# What makes a minibinder fit an ant CYTH domain? A worked example

The target here is a CYTH domain-containing protein from Formicinae, a subfamily of ants; the sequence may cover only one domain of it. CYTH domains are known for a barrel of strands whose charged lining handles phosphate-rich molecules. The binder is a 90-residue minibinder.

Everything below, structures and outcomes alike, was computed, not measured at the bench, so whether any of these designs really binds is unknown.

Target sequence: MENIEIKAKIHDIDRVISKAKELSNNDGKIIKQHDVFFNATKSRLKLRKFEDGTAQLISYARPNVIGPKVSVYDKASIYADTVDLIEHILSDSIGVMGVVKKTRHLYMVDRTRVHIDNVDDLGNFIELEVMMRSDNKNIVDCDRETAEKIATDLMQALSIKEEDLIAEAYIDLLNRKNNLNMDSAQM

Starting binder sequence: SEEDEEDEEEEEEMEEMEELFRQMMDRWAKKNGMSISEEELERLFFQFVMMYLYEGDSDGDDAGYFVEYTPEEAQQAIEEFIEGYGRRNQ

The site on the target had three parts. One was a strand surface rich in charge: Lys46, Arg48, Lys102, Arg104 and Arg113 were positive, with Glu5, Asp35, Glu127 and Glu129 among them. The second was a greasy patch around Met108, Met131 and Ile139. The third was a loop, Asn25 to Gly28, with acidic Asp27 in it.

The binder met these with helix 2 (Glu42 to Tyr52) on the greasy patch, a long loop (Tyr54 to Tyr65) over the charged strands, and helix 3 (Gly84 to Asn89) beside the Asp27 loop. Each variant below was built on the working design, meaning the best one so far.

## 1. D57N + D62Y

Both mutations sat in the binder's long loop. Asp57 formed a salt bridge with the target's Lys46, while Asp62 had no steady partner.

D57N + D62Y was expected to leave binding about as it was, so the working design stayed unchanged. Asn57 made only slight contact with Glu5, and Tyr62 packed against Val70. The new packing may have made up for the lost charge pair, but the two mutations were not tested apart.

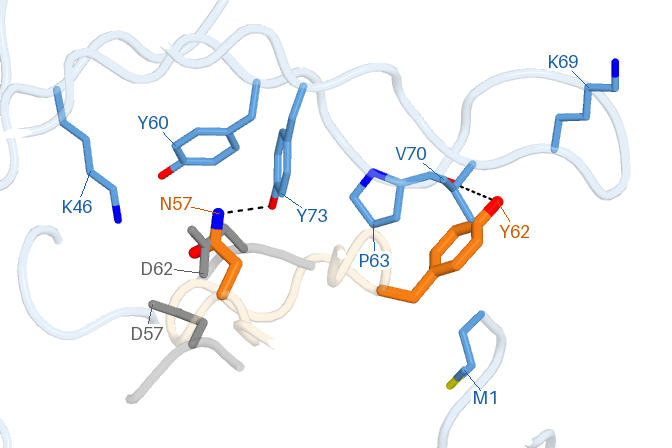
Close-up of D57N + D62Y with the old binder laid onto the new pose: old side chains gray, new ones orange, and target residues blue, including Lys46, Tyr60, Val70 and Tyr73. Only one of the repeated predictions is pictured each time, with dashes for its possible hydrogen bonds; the description keeps to bonds found in a majority of the models.

## 2. M50E

Met50, on helix 2, lay against the target's Met1, Met108, Arg113 and Met131, and its backbone hydrogen-bonded to Arg113.

The binder bearing M50E was predicted to stick to the target about as well as the working design, which was kept. Glu50 still touched Met108 and Met131 and gained a salt bridge with Arg113, but lost Met1. A new charge pair probably balanced the lost greasy contact.

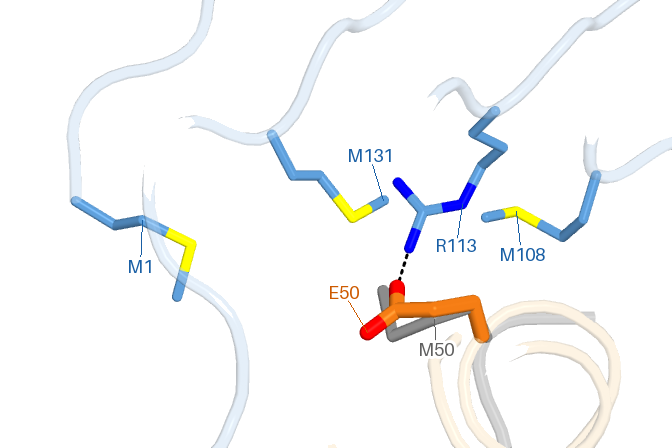
Close-up of M50E, with the target's Met1, Met108, Arg113 and Met131.

## 3. A63P

Ala63, in the loop, had only marginal contact with the target's Val70 and Ser71.

It was the A63P variant whose binding was assessed here, and that binding was predicted to be stronger than the working design's. A63P was carried forward. Pro63 packed against Tyr60 and Tyr73, and elsewhere Phe46 reached Ser134 and Asn136, while Ser58 lost its hydrogen bond to Arg104. The extra nonpolar contact with two aromatic rings is a plausible reason for the gain.

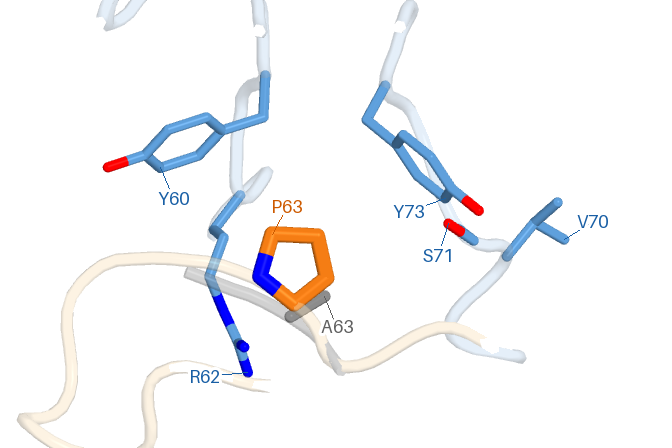
Close-up of A63P, with the target's Tyr60, Arg62, Val70, Ser71 and Tyr73.

## 4. G60D

Gly60, three residues earlier in the same loop, had no side chain to offer and only grazed the target's Lys7 and Glu127.

G60D was expected to improve binding, and it joined A63P in the working design. Asp60 formed salt bridges with Arg44 and Lys46, hydrogen-bonded to Tyr60, and packed on Phe37 and Tyr60. Asp57 gave up its own salt bridge with Lys46. A negative charge placed among positive residues likely helped.

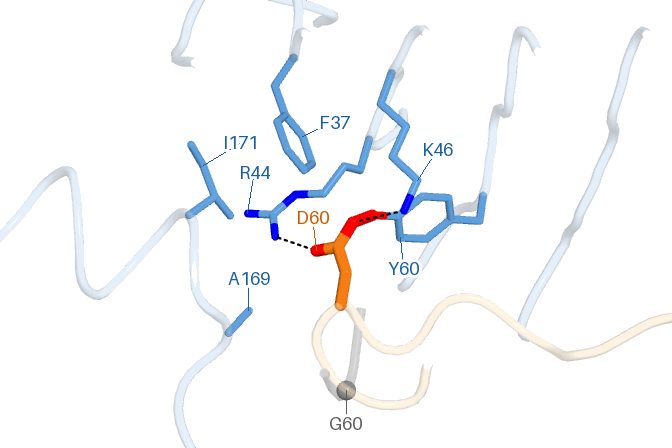
Close-up of G60D, with the target's Phe37, Arg44, Lys46, Tyr60, Ala169 and Ile171.

## 5. R88E

Arg88, on helix 3, formed a salt bridge with the target's Asp27, hydrogen-bonded through its side chain to the backbone of Lys21, and packed on Lys21, Asn25, Asn26 and Asp27.

The binder bearing R88E was predicted to stick to the target about as well as the working design, so Arg88 stayed. Glu88 still packed on Lys21, Asn25 and Asn26, but now put a negative charge near Asp27. That would normally be unfavorable, and the contacts don't explain why it cost so little.

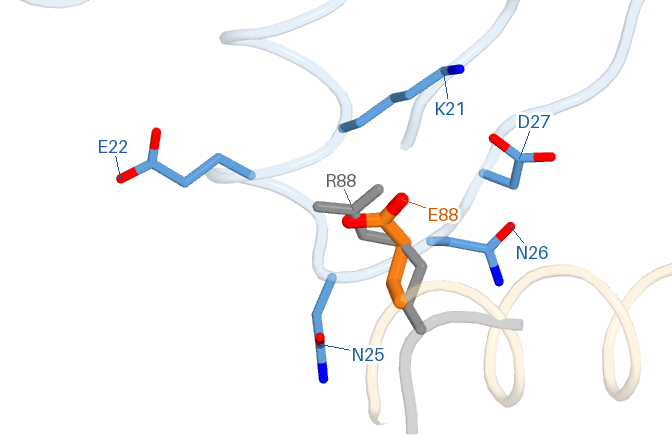
Close-up of R88E, with the target's Lys21, Glu22, Asn25, Asn26 and Asp27.

## 6. G56Y

Gly56, at the start of the long loop, held the target's Arg113 through a backbone hydrogen bond.

It was the G56Y variant whose binding was assessed here, and that binding was predicted to be on par with the working design's, which remained in place. Tyr56 hydrogen-bonded to Glu5 and packed on Glu5 and Glu129. In exchange, the bond to Arg113 went, as did Ser58's packing on both glutamates and a backbone hydrogen bond from Asp59 to Glu127. The gains and losses may simply have offset each other.

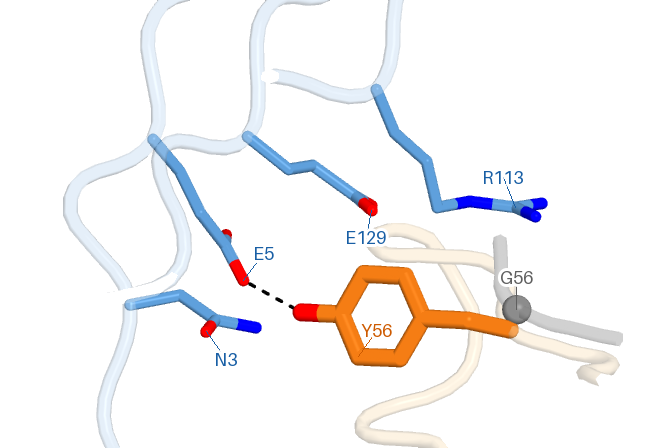
Close-up of G56Y, with the target's Asn3, Glu5, Arg113 and Glu129.

## 7. Q47N

Gln47, on helix 2, packed on the target's Met108, and its side chain hydrogen-bonded to the backbone of Ser24 and Met108.

Q47N was expected to leave binding much as it was, and Gln47 was retained. Asn47 kept the packing on Met108 but made neither hydrogen bond. The shorter side chain is still polar, which may be why the change was tolerated.

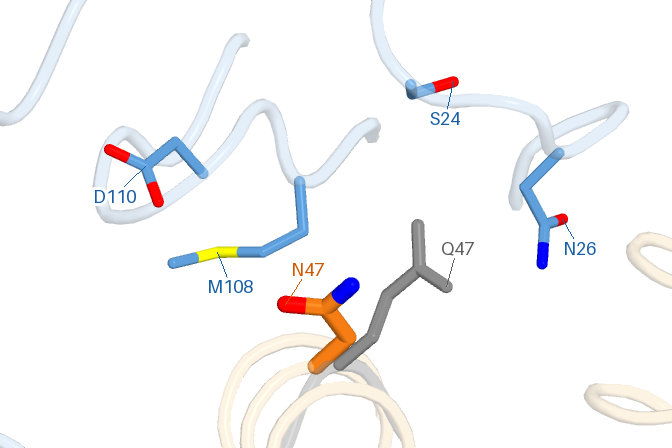
Close-up of Q47N, with the target's Ser24, Asn26, Met108 and Asp110.

## 8. Q47L

This mutation hit the same residue, with the same starting contacts: packing on Met108 and side-chain hydrogen bonds to the backbone of Ser24 and Met108.

The binder bearing Q47L was predicted to stick to the target far worse than the working design, and it was dropped. Leu47 also kept Met108 and lost both hydrogen bonds. Gly84 lost its backbone-to-backbone hydrogen bond with Asp27 as well. Since Asn47 lost the same two bonds without harm, those alone can't account for the drop; a fully nonpolar side chain may suit this spot poorly.

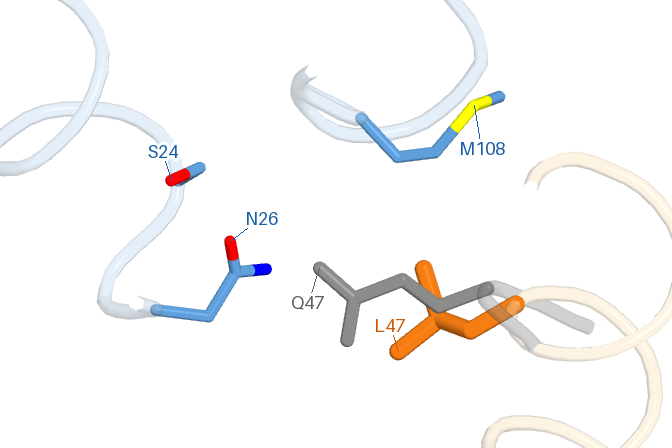
Close-up of Q47L, with the target's Ser24, Asn26 and Met108.

## 9. P63A

Here the proline from variant 3 went back to alanine, now with Asp60 present. Pro63 was packing on the target's Tyr73.

It was the P63A variant whose binding was assessed here, and that binding was predicted to be about equal to the working design's, which kept its proline. Ala63 also packed on Tyr73, and far away Glu11 gained a salt bridge with Lys137. With the Tyr73 contact preserved, little may have been lost. Proline's earlier advantage seems to depend on the rest of the loop.

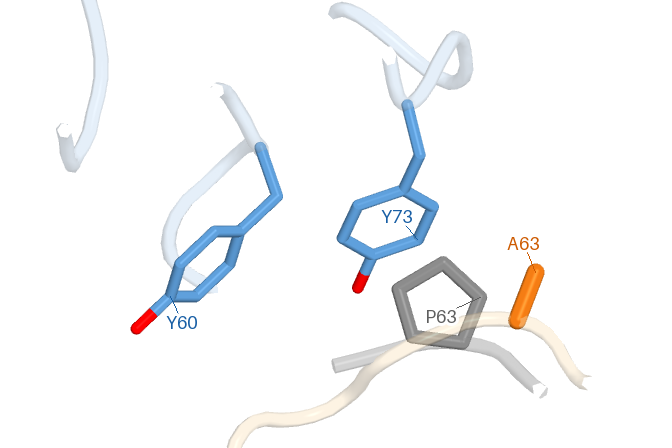
Close-up of P63A, with the target's Tyr60 and Tyr73.

## 10. G84F

Gly84, on helix 3, shared a backbone-to-backbone hydrogen bond with the target's Asp27.

G84F was expected to weaken binding, so Gly84 stayed. Phe84 packed on Asp27 and Gly28, but the hydrogen bond disappeared. A large aromatic side chain probably left too little room for the close backbone approach that glycine allowed.

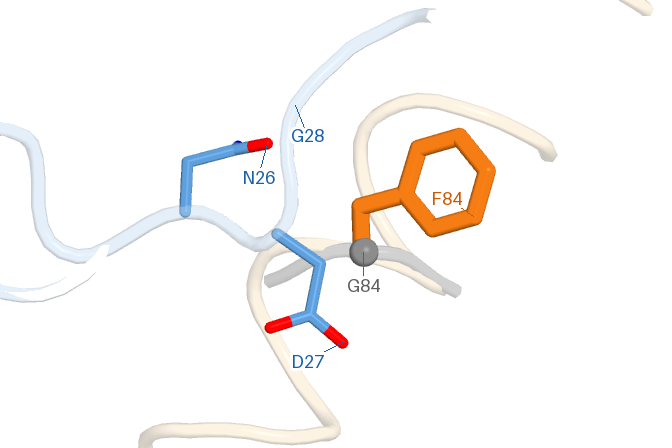
Close-up of G84F, with the target's Asn26, Asp27 and Gly28.

## 11. M50V + S58H

Met50 packed on the target's Met108 and Met131, with a backbone hydrogen bond to Arg113. Ser58, in the loop, packed on Glu5 and Glu129 and hydrogen-bonded to Glu127 through its side chain and to Glu129 through its backbone.

The binder bearing M50V + S58H was predicted to stick to the target worse than the working design, which was left alone. Val50 packed on Met108, Arg113 and Met131 but lost the backbone bond. His58 touched only Glu5, by packing and a hydrogen bond. Fewer polar links to the strands may have hurt, though the pair can't be separated.

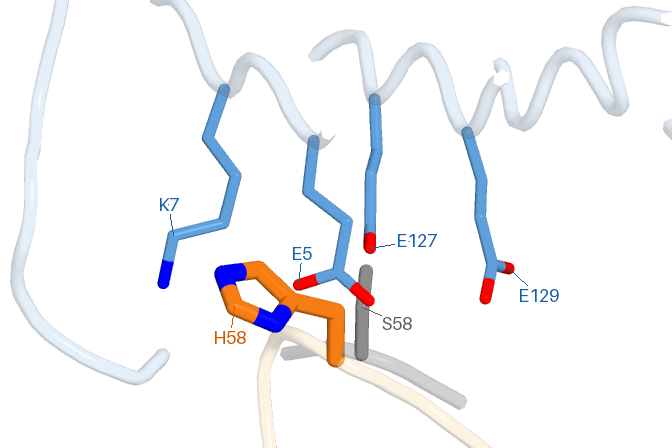
Close-up of S58H, with the target's Glu5, Lys7, Glu127 and Glu129.

## 12. M51F

Met51, on helix 2, packed on the target's Gly28 and Met108.

It was the M51F variant whose binding was assessed here, and that binding was predicted to be far weaker than the working design's. Met51 was kept. Oddly, Phe51 touched more of the target: Asn26, Gly28, Lys29, Leu106 and Tyr107, plus a backbone hydrogen bond to Lys29. Meanwhile Gln47 swapped its bonds to Ser24 and Met108 for one to Asn25, and Tyr52 lost Lys29. The bulky ring may have disturbed its neighbors.

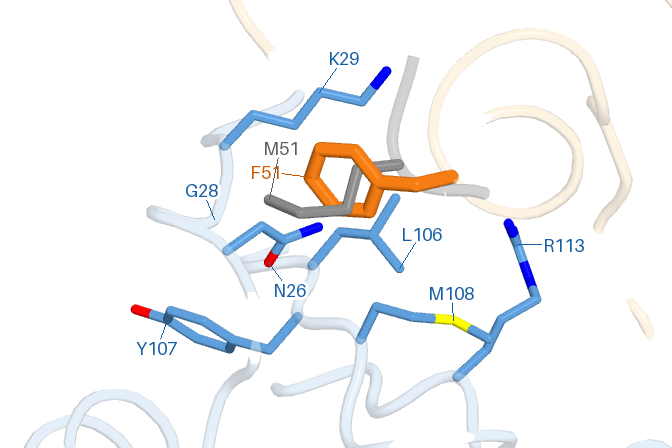
Close-up of M51F, with the target's Asn26, Gly28, Lys29, Leu106, Tyr107, Met108 and Arg113.

## 13. F46V

Phe46, on helix 2, packed on the target's Met108 and Ile139.

F46V was expected to leave binding roughly as it was, and Phe46 remained. Val46 packed on Asn138 and Ile139, Met50 picked up Arg113, and Tyr54 lost Met131. Val46 is smaller but still nonpolar, which probably sufficed beside Ile139.

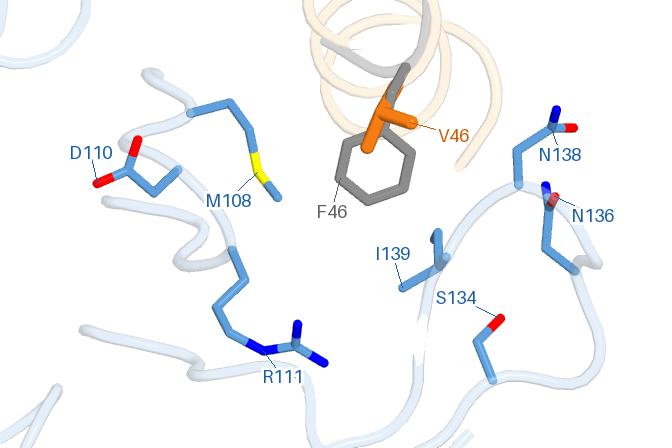
Close-up of F46V, with the target's Met108, Asp110, Arg111, Ser134, Asn136, Asn138 and Ile139.

## 14. F81Y

Phe81, on helix 3, sat at the edge of the interface, with only a faint contact to the target's Asn26.

The binder bearing F81Y was predicted to stick to the target about as well as the working design, which didn't change. Tyr81 had the same faint contact with Asn26 and nothing more. Its added hydroxyl found no partner on the target, so a flat result is unsurprising.

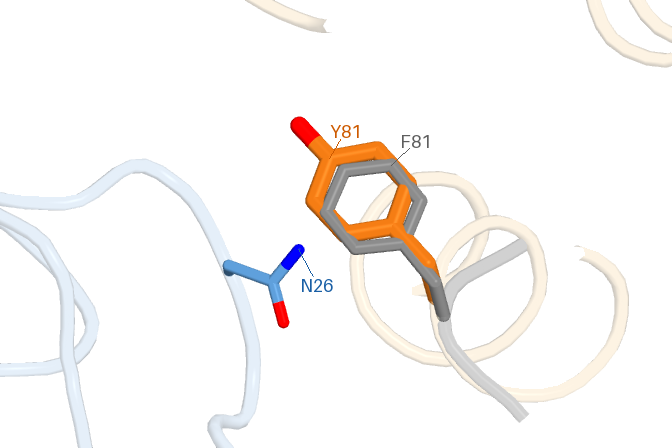
Close-up of F81Y, with the target's Asn26.

## 15. F46L

Phe46 came up again, packing as before on the target's Met108 and Ile139.

It was the F46L variant whose binding was assessed here, and that binding was predicted to be on par with the working design's, so Phe46 was again retained. Leu46 packed on Ile139 alone. Asp60 lost its salt bridge with Lys46 and packed on Arg44 and Ala169 instead. As with valine, a smaller nonpolar side chain appeared to be enough.

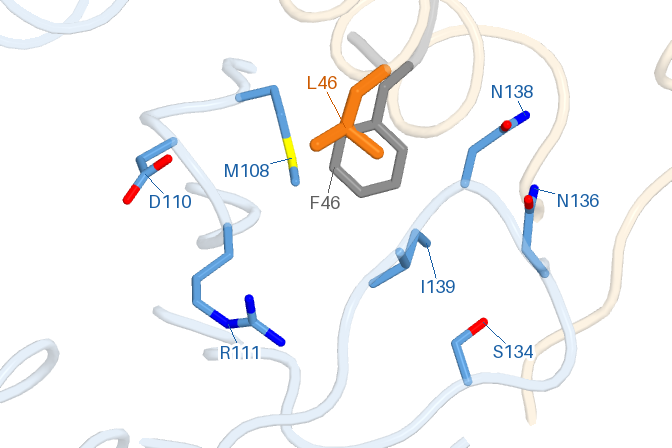
Close-up of F46L, with the target's Met108, Asp110, Arg111, Ser134, Asn136, Asn138 and Ile139.

## 16. D57K

By now Asp57 formed salt bridges with the target's Arg48, Lys102 and Arg104, despite having Asp35 and Glu127 nearby.

D57K was expected to weaken binding greatly, and Asp57 stayed. Lys57 paired with Glu5 instead, and all three of the old salt bridges were gone. Gly56 also lost its backbone bond to Arg113. Reversing the charge beside a positive cluster is the likely cause.

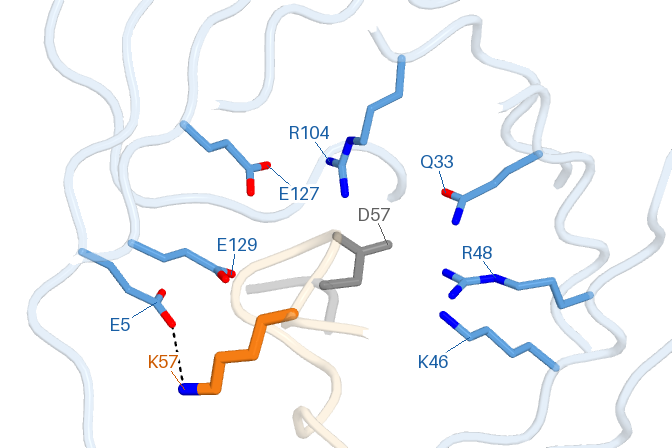
Close-up of D57K, with the target's Glu5, Gln33, Lys46, Arg48, Arg104, Glu127 and Glu129.

## 17. M50E + R87N

Met50 packed on the target's Met108 and Met131 and held Arg113 through its backbone. Arg87, on helix 3, formed a salt bridge with Asp27.

The binder bearing M50E + R87N was predicted to stick to the target better than the working design, and both mutations were carried forward. Glu50 packed on Met108 and formed a salt bridge with Arg113; Asn87 kept hold of Asp27 with a hydrogen bond. M50E alone had made little difference in the starting design, and R87N was never tried alone, so the credit can't be assigned to either.

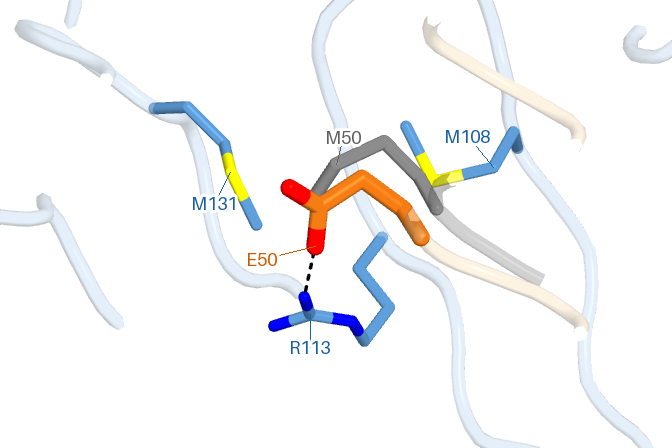
Close-up of M50E, with the target's Met108, Arg113 and Met131.

## 18. D62P

Asp62, idle at the start, now formed a salt bridge with the target's Lys46, hydrogen-bonded to Tyr73, and packed on Tyr60 and Tyr73.

It was the D62P variant whose binding was assessed here, and that binding was predicted to be weaker than the working design's. Asp62 stayed. Pro62 still packed on both tyrosines but lost the salt bridge and the hydrogen bond, and Asp60 lost its own salt bridge with Lys46. Losing a negative charge near Lys46 probably mattered.

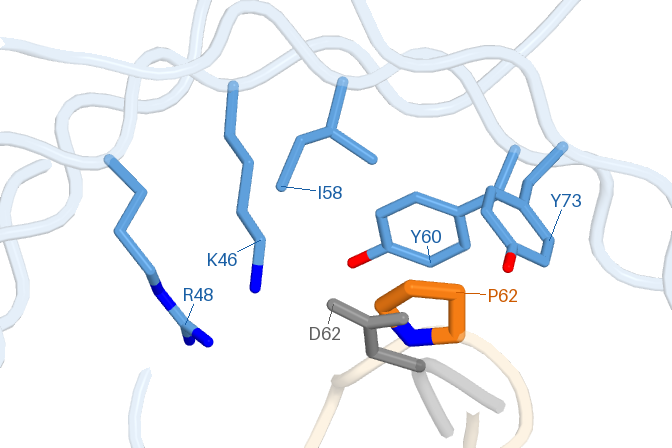
Close-up of D62P, with the target's Lys46, Arg48, Ile58, Tyr60 and Tyr73.

## The overall best

The best design was the M50E + R87N variant, which also carried A63P and G60D. It was predicted to bind far better than the starting design.

Best binder sequence: SEEDEEDEEEEEEMEEMEELFRQMMDRWAKKNGMSISEEELERLFFQFVEMYLYEGDSDDDDPGYFVEYTPEEAQQAIEEFIEGYGNRNQ

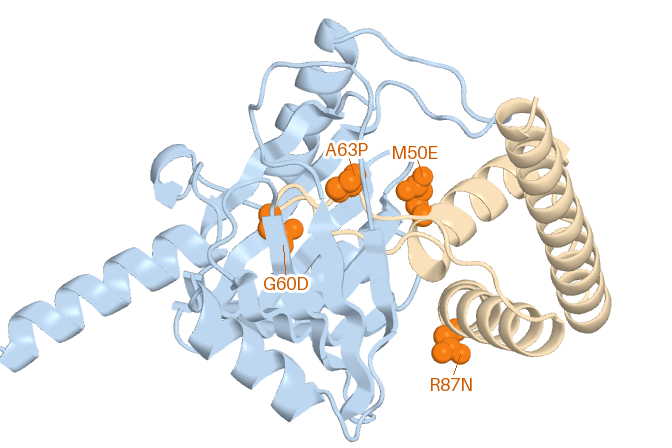
The whole complex, target pale blue and binder pale orange, with side chains that differ from the start shown as orange spheres.

## What this target wants from a binder

The predictions favor an acidic loop over the positive strands. Asp57 faces Arg48, Lys102 and Arg104, while Asp60 and Asp62 face Lys46. Avoid lysine at 57. Proline at 62 also looks unfavorable once Asp62 is engaged. At 63, proline is a reasonable choice beside Tyr60 and Tyr73, but alanine did about as well once Asp60 was there.

On helix 2, position 46 needs something nonpolar near Ile139, and Phe, Leu and Val all served. Position 47 favors a polar side chain, Gln or Asn, over Leu. Keep Met51 and avoid Phe there. Glu50 can pair with Arg113, though its benefit appeared only together with R87N.

On helix 3, keep Gly84 small so it can sit close to Asp27. Asn87 and Arg88 both engage Asp27 in the best design, but the tolerance of R88E warns against treating that charge pair as essential.

The broader lesson is that more contact did not always mean stronger predicted binding. Matching charge and size to each spot counted for more.